Substitutions in a minibinder against UreE

A loop tyrosine, offering both a broad aromatic face and a hydroxyl group, stands out among the glutamates and aliphatic side chains of this site. The target is urease accessory protein UreE from Corynebacterium glutamicum, and the binder is an 86-residue minibinder. All structures and binding outcomes here are computed predictions, untested by experiment.

Target sequence: MIITAIDTNIYDQPEFVEGRDVIGVRFEDLVLDKRIQRVALSGGEELGLRLNHGHPILREGDVLKADDKTVFVVEIIPTDVLVITPSDIHQMGFVAHSLGNRHLPAQFSKPGELTEKAAMIVQYDHTVVSFLDDHDIEYQRTELVPPIPFRHSGHTH

Starting binder: GLEEVLRLLEDLLEKGYSKIEFGRFTILVFRIIMADDKGEMRPMALIGVLNADGNLVIRTPVPFYKDEESARKVWERVEEVMRIIQ

Predicted complex (target, then binder):
């Protein structure tokens, strides 16, 4: 079976799953922009993707295949992260500089985008946790599917 | 509380998803079969958080066995997510 377009995402239309078994199909972030690839389903069936050049990259929850009983959706392998929420701009500057000196890839969110406060997001690392604890900096460990993969976001040296 | 756990369970059993509005965020919980940490396909409740722009910003799966006990653990994870985004 060849898939030439992705038209539906379960986060846009959650009711699409009603009456169906939802099955995740794992994708690594490295393959999300590959428009031509083969995808193995859990039942042993194989799909061919042949998406047009202008097709957006694959997103979490994109519907690959559906019938009246089953829907197969994109599941992106999540990253274990620390969501760091410094108390003020001075503390954010301190944290970002300190962790930046370690060459850690990071992303930043605006207030209201992920959390009510501005946040710095880095991959989980126990030495980063120790640093944050030592300086009484607020953070939460969680799993995220970021818009830009962390291993590709570290541009600075 | 128990009322939220039972509503979540009912939603997942009847519709396959539950939708919770929480401030400017939307929390969706899907009943799904997906790979665990070892790559084995397992029944899960997949919690996803959409921001005001409709972008998925948090995703966390929890084992879900279509019973009250596992629904309670799913709800506990929803509450943890709520603390992150409050």
């Amino acid at each position: 079976m060849i898939i030439t377009a992705i038209d539906t995402n379960i986060y846009d239309q959650p009711e699409f799953v009603e009456g169906r078994d939802v099955i995740g199909v794992r994708f690594e972030d490295l393959v999300l922009d590959k428009r031509i690839q083969r995808v193995a389903l859990s039942g042993g069936e194989e799909l061919g993707l042949r998406l047009n050049h202008g097709h957006p990259i694959l997103r979490e929850g994109d519907v690959l295949k559906a019938d009246d009983k089953t829907v197969f959706v994109v599941e992106i392998i999540p990253t274990d992260v620390l969501v760091i929420t410094p108390s003020d701009i001075h503390q954010m500057g301190f944290v970002a500089h300190s962790l930046g000196n370690r060459h850690l890839p990071a992303q930043f969110s605006k207030p209201g985008e992920l959390t009510e406060k501005a946040a710095m997001i880095v991959q989980y690392d126990h030495t980063v946790v120790s640093f944050l604890d030592d300086h009484d900096i607020e953070y939460q460990r969680t799993e995220l599917v970021p818009p830009i993969p962390f291993r590709h976001s570290g541009h600075t040296h | 509380g128990l009322e939220e756990v039972l509503r979540l369970l009912e939603d997942l059993l009847e519709k396959g998803y539950s939708k919770i509005e929480f401030g400017r965020f939307t929390i969706l919980v899907f009943r799904i079969i997906m790979a665990d940490d070892k790559g084995e396909m397992r029944p899960m409740a997949l919690i996803g958080v959409l921001n005001a722009d409709g972008n998925l910003v948090i995703r966390t799966p929890v084992p879900f066995y279509k019973d009250e006990e596992s629904a309670r653990k799913v709800w506990e994870r929803v509450e943890e997510v709520m603390r992150i985004i409050q």

In the starting model, binder strand 2 pairs with the target backbone at Val22 and Gly24. Binder Leu28 and Phe30 lie against that tyrosine, Tyr11, while strand 4 meets target Glu60, Leu114 and Leu144. Each mutant is made from the best design so far.

1. I read F25W as a non-event for predicted binding. On strand 2, Phe25 touches only target Leu114, whereas the larger tryptophan covers the loop from Gly112 to Glu116 and hydrogen-bonds to Glu116. Binder Ile58 meanwhile loses target Leu144, which may offset the added contact. The starting design stays.

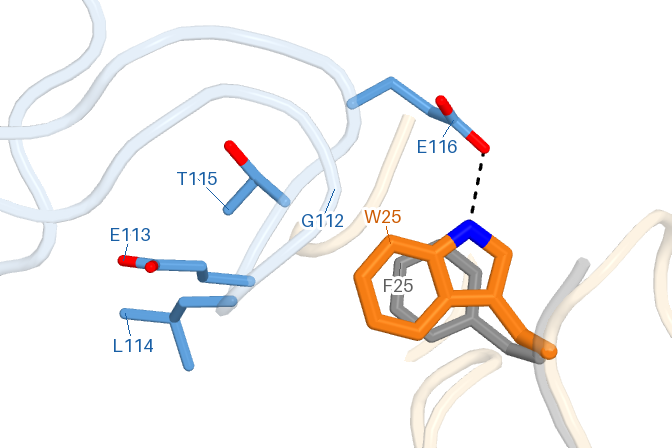
F25W beside target Gly112 to Glu116, with the old side chain gray, the new one orange and target residues blue. Dashes in these pictures mark polar contacts in a single prediction; a bond that most other predictions lack is treated as absent in the text.

2. L56W in the binder slightly strengthens predicted binding. This loop residue leaves target Tyr11 and Glu60 for a patch that includes Leu114, Ile121, Leu144, Pro146 and Pro147. Those nonpolar side chains plausibly suit a broad indole ring. Trp56 is carried forward.

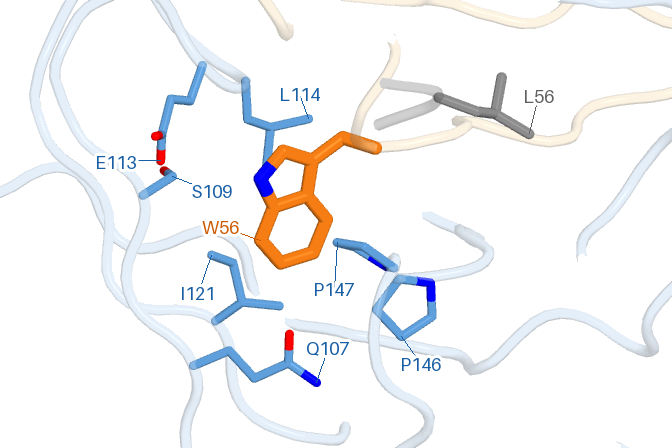
L56W with target residues including Leu114, Ile121, Pro146 and Pro147.

3. The A35K, I58L mutant is predicted to bind about as well as the best design so far. On strand 2, Lys35 keeps alanine's backbone hydrogen bond to target Arg26, a bond that needs no particular side chain. On strand 4, residue 58 trades target Leu114 for Thr142 and Leu144, apparently an even exchange. Neither substitution is kept.

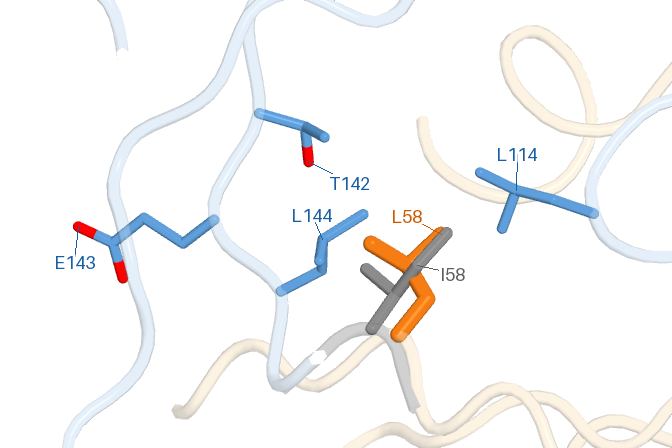
I58L with target Leu114, Thr142, Glu143 and Leu144.

4. W56M is expected to make the binder weaker than the best design so far. Methionine gives up the patch around target Leu144 and returns to Tyr11 and Glu60, and binder Arg24 loses its salt bridge to target Glu116. A flexible chain may be poor compensation for the ring's packing. Trp56 stays.

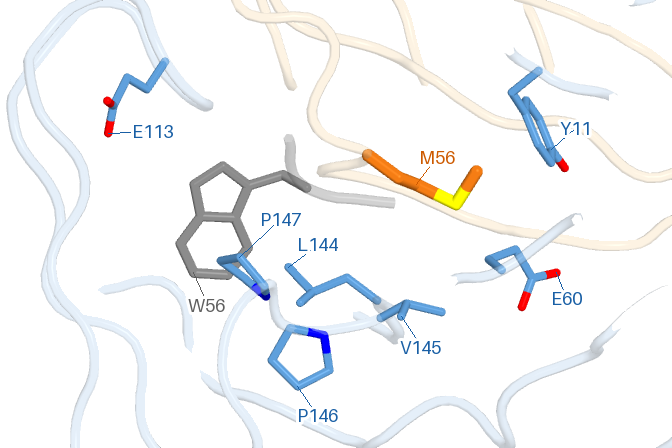
W56M with target Tyr11, Glu60, Glu113 and Leu144 to Pro147.

5. Set against the best design so far, the W56L, P61S mutant is indistinguishable in predicted binding. Leu56 also leaves the tryptophan's patch, but reaches target Val145 as well as Tyr11 and Glu60. On strand 4, Ser61 grazes target Glu143 where proline had no steady contact, and binder Arg59 gains a backbone hydrogen bond to Glu143. These gains may balance the missing ring. The pair is set aside.

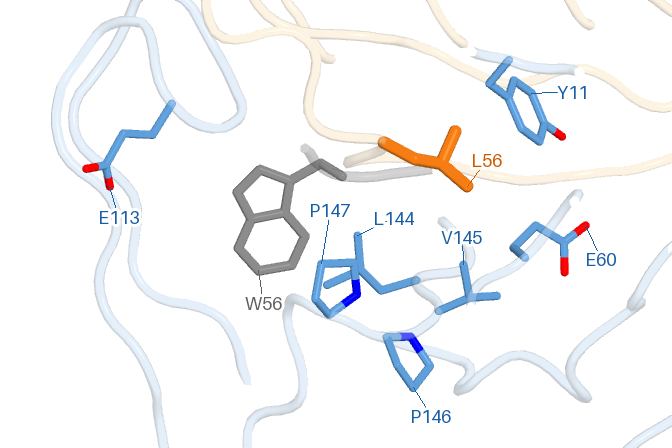
W56L with target Tyr11, Glu60, Glu113 and Leu144 to Pro147.

6. Between the K19R, R31S, R77K mutant and the best design so far, the prediction favors the latter. Arg19 on strand 1 newly brushes target Pro14, Ser31 on strand 2 loses arginine's faint contact with Arg20 and Asp21, and residue 77 on helix 2 remains off the interface. Binder Arg59 also loses its salt bridge to target Glu75. These changes do not identify which substitution is responsible, and the mutant is dropped.

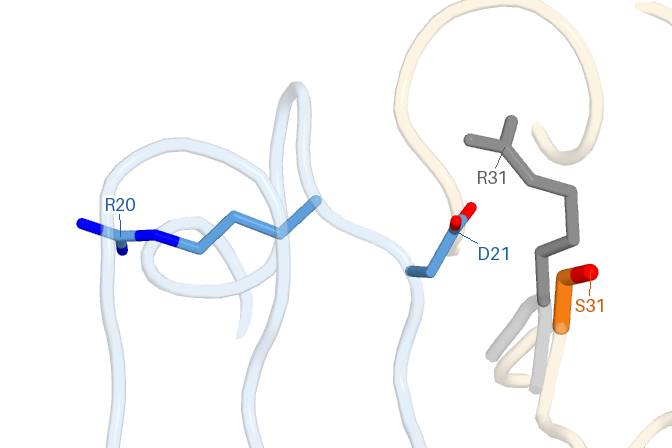
R31S with target Arg20 and Asp21.

7. As I see it, I32W, M34H and W56E together are a loss for predicted binding. On strand 2, Trp32 extends beyond target Val22 to Ile10 and Val73, and both it and His34 hydrogen-bond to Glu75, which Met34 only rested against. Glu56 leaves the nonpolar patch for target Asn9, Tyr11 and a salt bridge with the target's own Arg59. Lost packing at 56 or extra bulk at 32 could outweigh the new polar bonds. None of the three is kept.

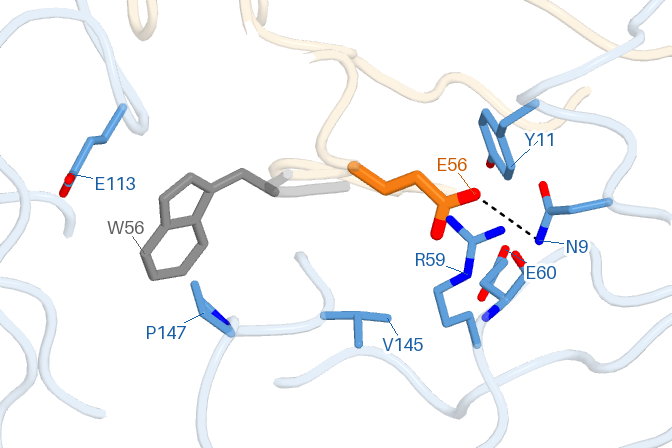
W56E with target residues including Asn9, Tyr11, Arg59 and Glu60.

8. F25W, P61S and R77K in the binder slightly strengthen modelled binding. Trp25 covers the same target loop as phenylalanine, adding Glu113 and a hydrogen bond to Glu116. Positions 61 and 77 make no steady target contact before or after. F25W alone was neutral in the starting design, so the gain may depend on its companions or on Trp56. All three are carried forward.

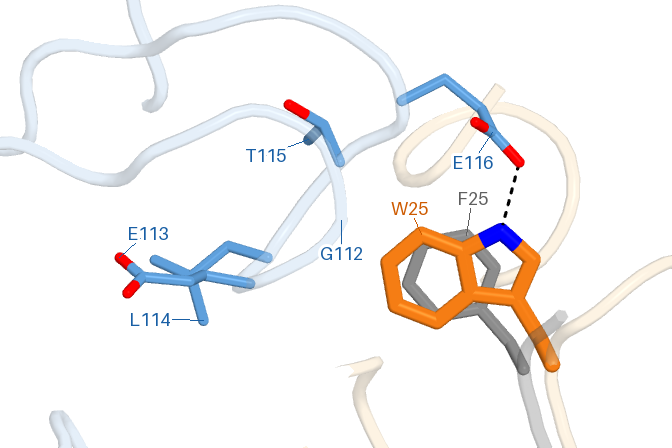
F25W with target Gly112, Glu113, Leu114, Thr115 and Glu116.

9. The D37E, I84L, Q86R mutant is, by prediction, about as good a binder as the best design so far. On helix 2, Leu84 keeps isoleucine's contacts with target Gln140 and Thr142 and adds Val83 and Thr115. In the binder's loops, Glu37 loses a glancing contact with target Arg26, and Arg86 skims Glu116 just as glutamine did. Losing the salt bridge from binder Arg24 to target Glu116 may cancel any gain. Nothing is kept.

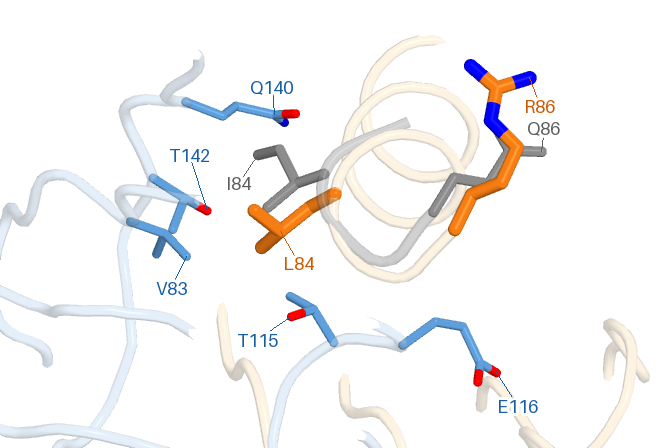
I84L and Q86R with target Val83, Thr115, Glu116, Gln140 and Thr142.

10. K19R with E21P is expected to leave binding level with the best design so far. Both positions lie on strand 1 and previously had no steady target contact. Arg19 now just reaches target Pro14 and Pro21 stays clear, so they are probably too peripheral to matter much. Neither is retained.

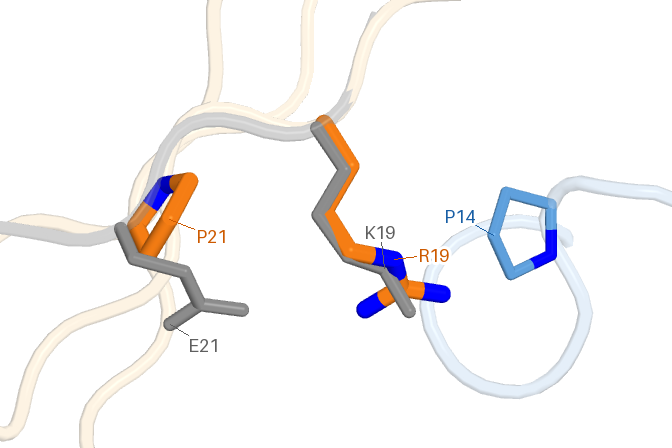
K19R and E21P with target Pro14.

11. Compared with the best design so far, the R59F, I85N mutant has inferior predicted binding. Phe59 lies against target Tyr11, Glu60 and Val145, but loses arginine's hydrogen bond to the Leu114 backbone and brings no positive charge to this acidic area. On helix 2, Asn85 loses the backbone hydrogen bond to target Glu116, and binder Trp25 loses its own bond to that residue. Either substitution could be the cause, and both are discarded.

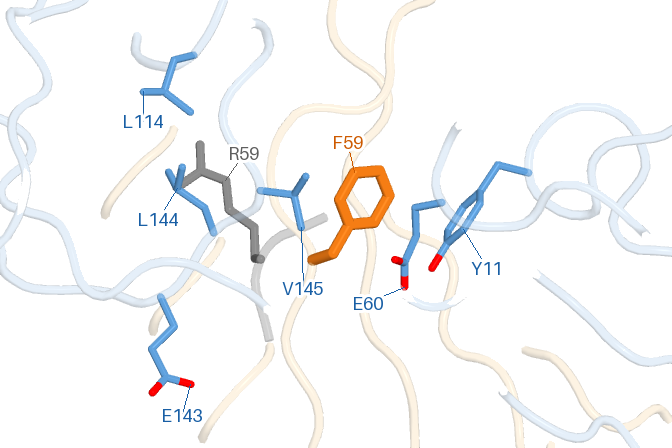
R59F with target Tyr11, Glu60, Leu114 and Glu143 to Val145.

12. Of the A35E, W56L mutant and the best design so far, the better predicted binder is the mutant. Where Ala35 had only slight contact with target Arg26, Glu35 forms a salt bridge and a backbone hydrogen bond. Trp56, which in this background rests only on target Tyr11, gives way to a leucine that also reaches Glu60 and Val145, and binder Arg59 pairs its backbone with target Glu143. Charge pairing is an attractive explanation, since earlier mutants containing Lys35 or W56L only tied, but neither substitution is tested alone. Both are carried forward.

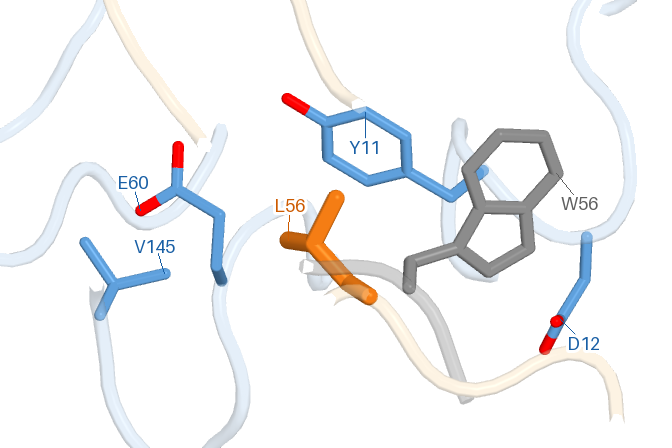
W56L with target Tyr11, Asp12, Glu60 and Val145.

13. To my eye, M34L makes no real difference to predicted binding. Leucine on strand 2 leans on target Glu75 just as methionine does, suggesting that either medium-sized nonpolar side chain serves. Met34 stays.

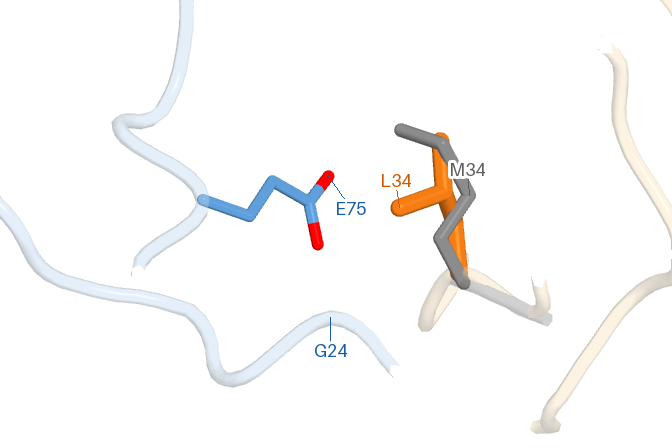
M34L with target Gly24 and Glu75.

14. W25D and I32Y in the binder weaken predicted binding. Asp25 loses all of tryptophan's contacts with the target loop, whose Glu113 and Glu116 may repel it. Tyr32 keeps target Val22 and Gly24 and adds Val73 and a hydrogen bond to Glu75, but the binder shifts on the target. The vacated loop is a likely cause, although both mutants with an aromatic residue at 32 fare worse. The pair is dropped.

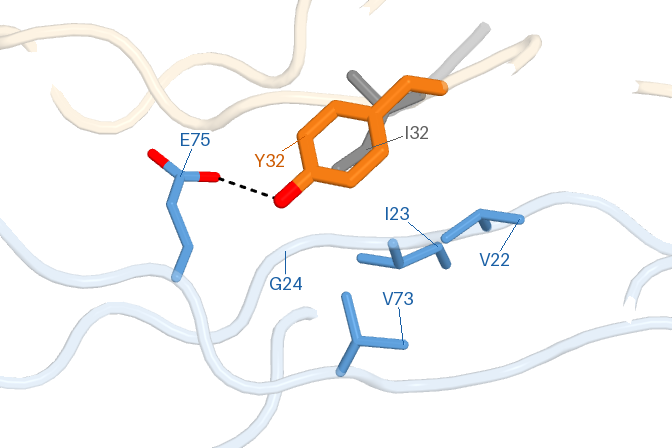
I32Y with target Val22, Ile23, Gly24, Val73 and Glu75.

The best design overall is mutant 12, which differs from the start by F25W, A35E, P61S and R77K, with position 56 back at leucine. Its interface is modelled with confidence, and its predicted binding is far better than the starting design's.

Final binder: GLEEVLRLLEDLLEKGYSKIEFGRWTILVFRIIMEDDKGEMRPMALIGVLNADGNLVIRTSVPFYKDEESARKVWEKVEEVMRIIQ

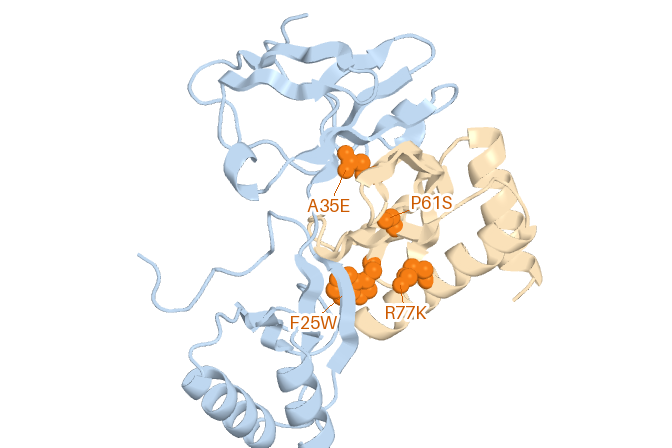
The final complex, with the target pale blue, the binder pale orange and the side chains changed by F25W, A35E, P61S and R77K as orange spheres.

For this target, the predictions favor backbone pairing supported by nonpolar packing. Binder Ile33 pairs with target Val22 and Gly24, binder Arg59 with Glu143, and binder Ile85 with Glu116. Binder Tyr17, Leu28 and Phe30 cover the surface around target Tyr11 and Pro14, though no mutant tests them.

The favored combination of binder side chains has tryptophan at 25 across the target's Leu114 loop, glutamate at 35 facing Arg26, and arginine at 59 beside Glu60. It also has isoleucine at 32 and methionine or leucine at 34. Position 56 takes leucine or tryptophan, depending on the background.

The predictions argue against methionine at 56 and, less certainly because they came with other substitutions, against acids at 25 or 56, aromatics at 32 or 59, serine at 31 and asparagine at 85. Added contact at one position is no guarantee of better predicted binding, so check what the rest of the interface gives up.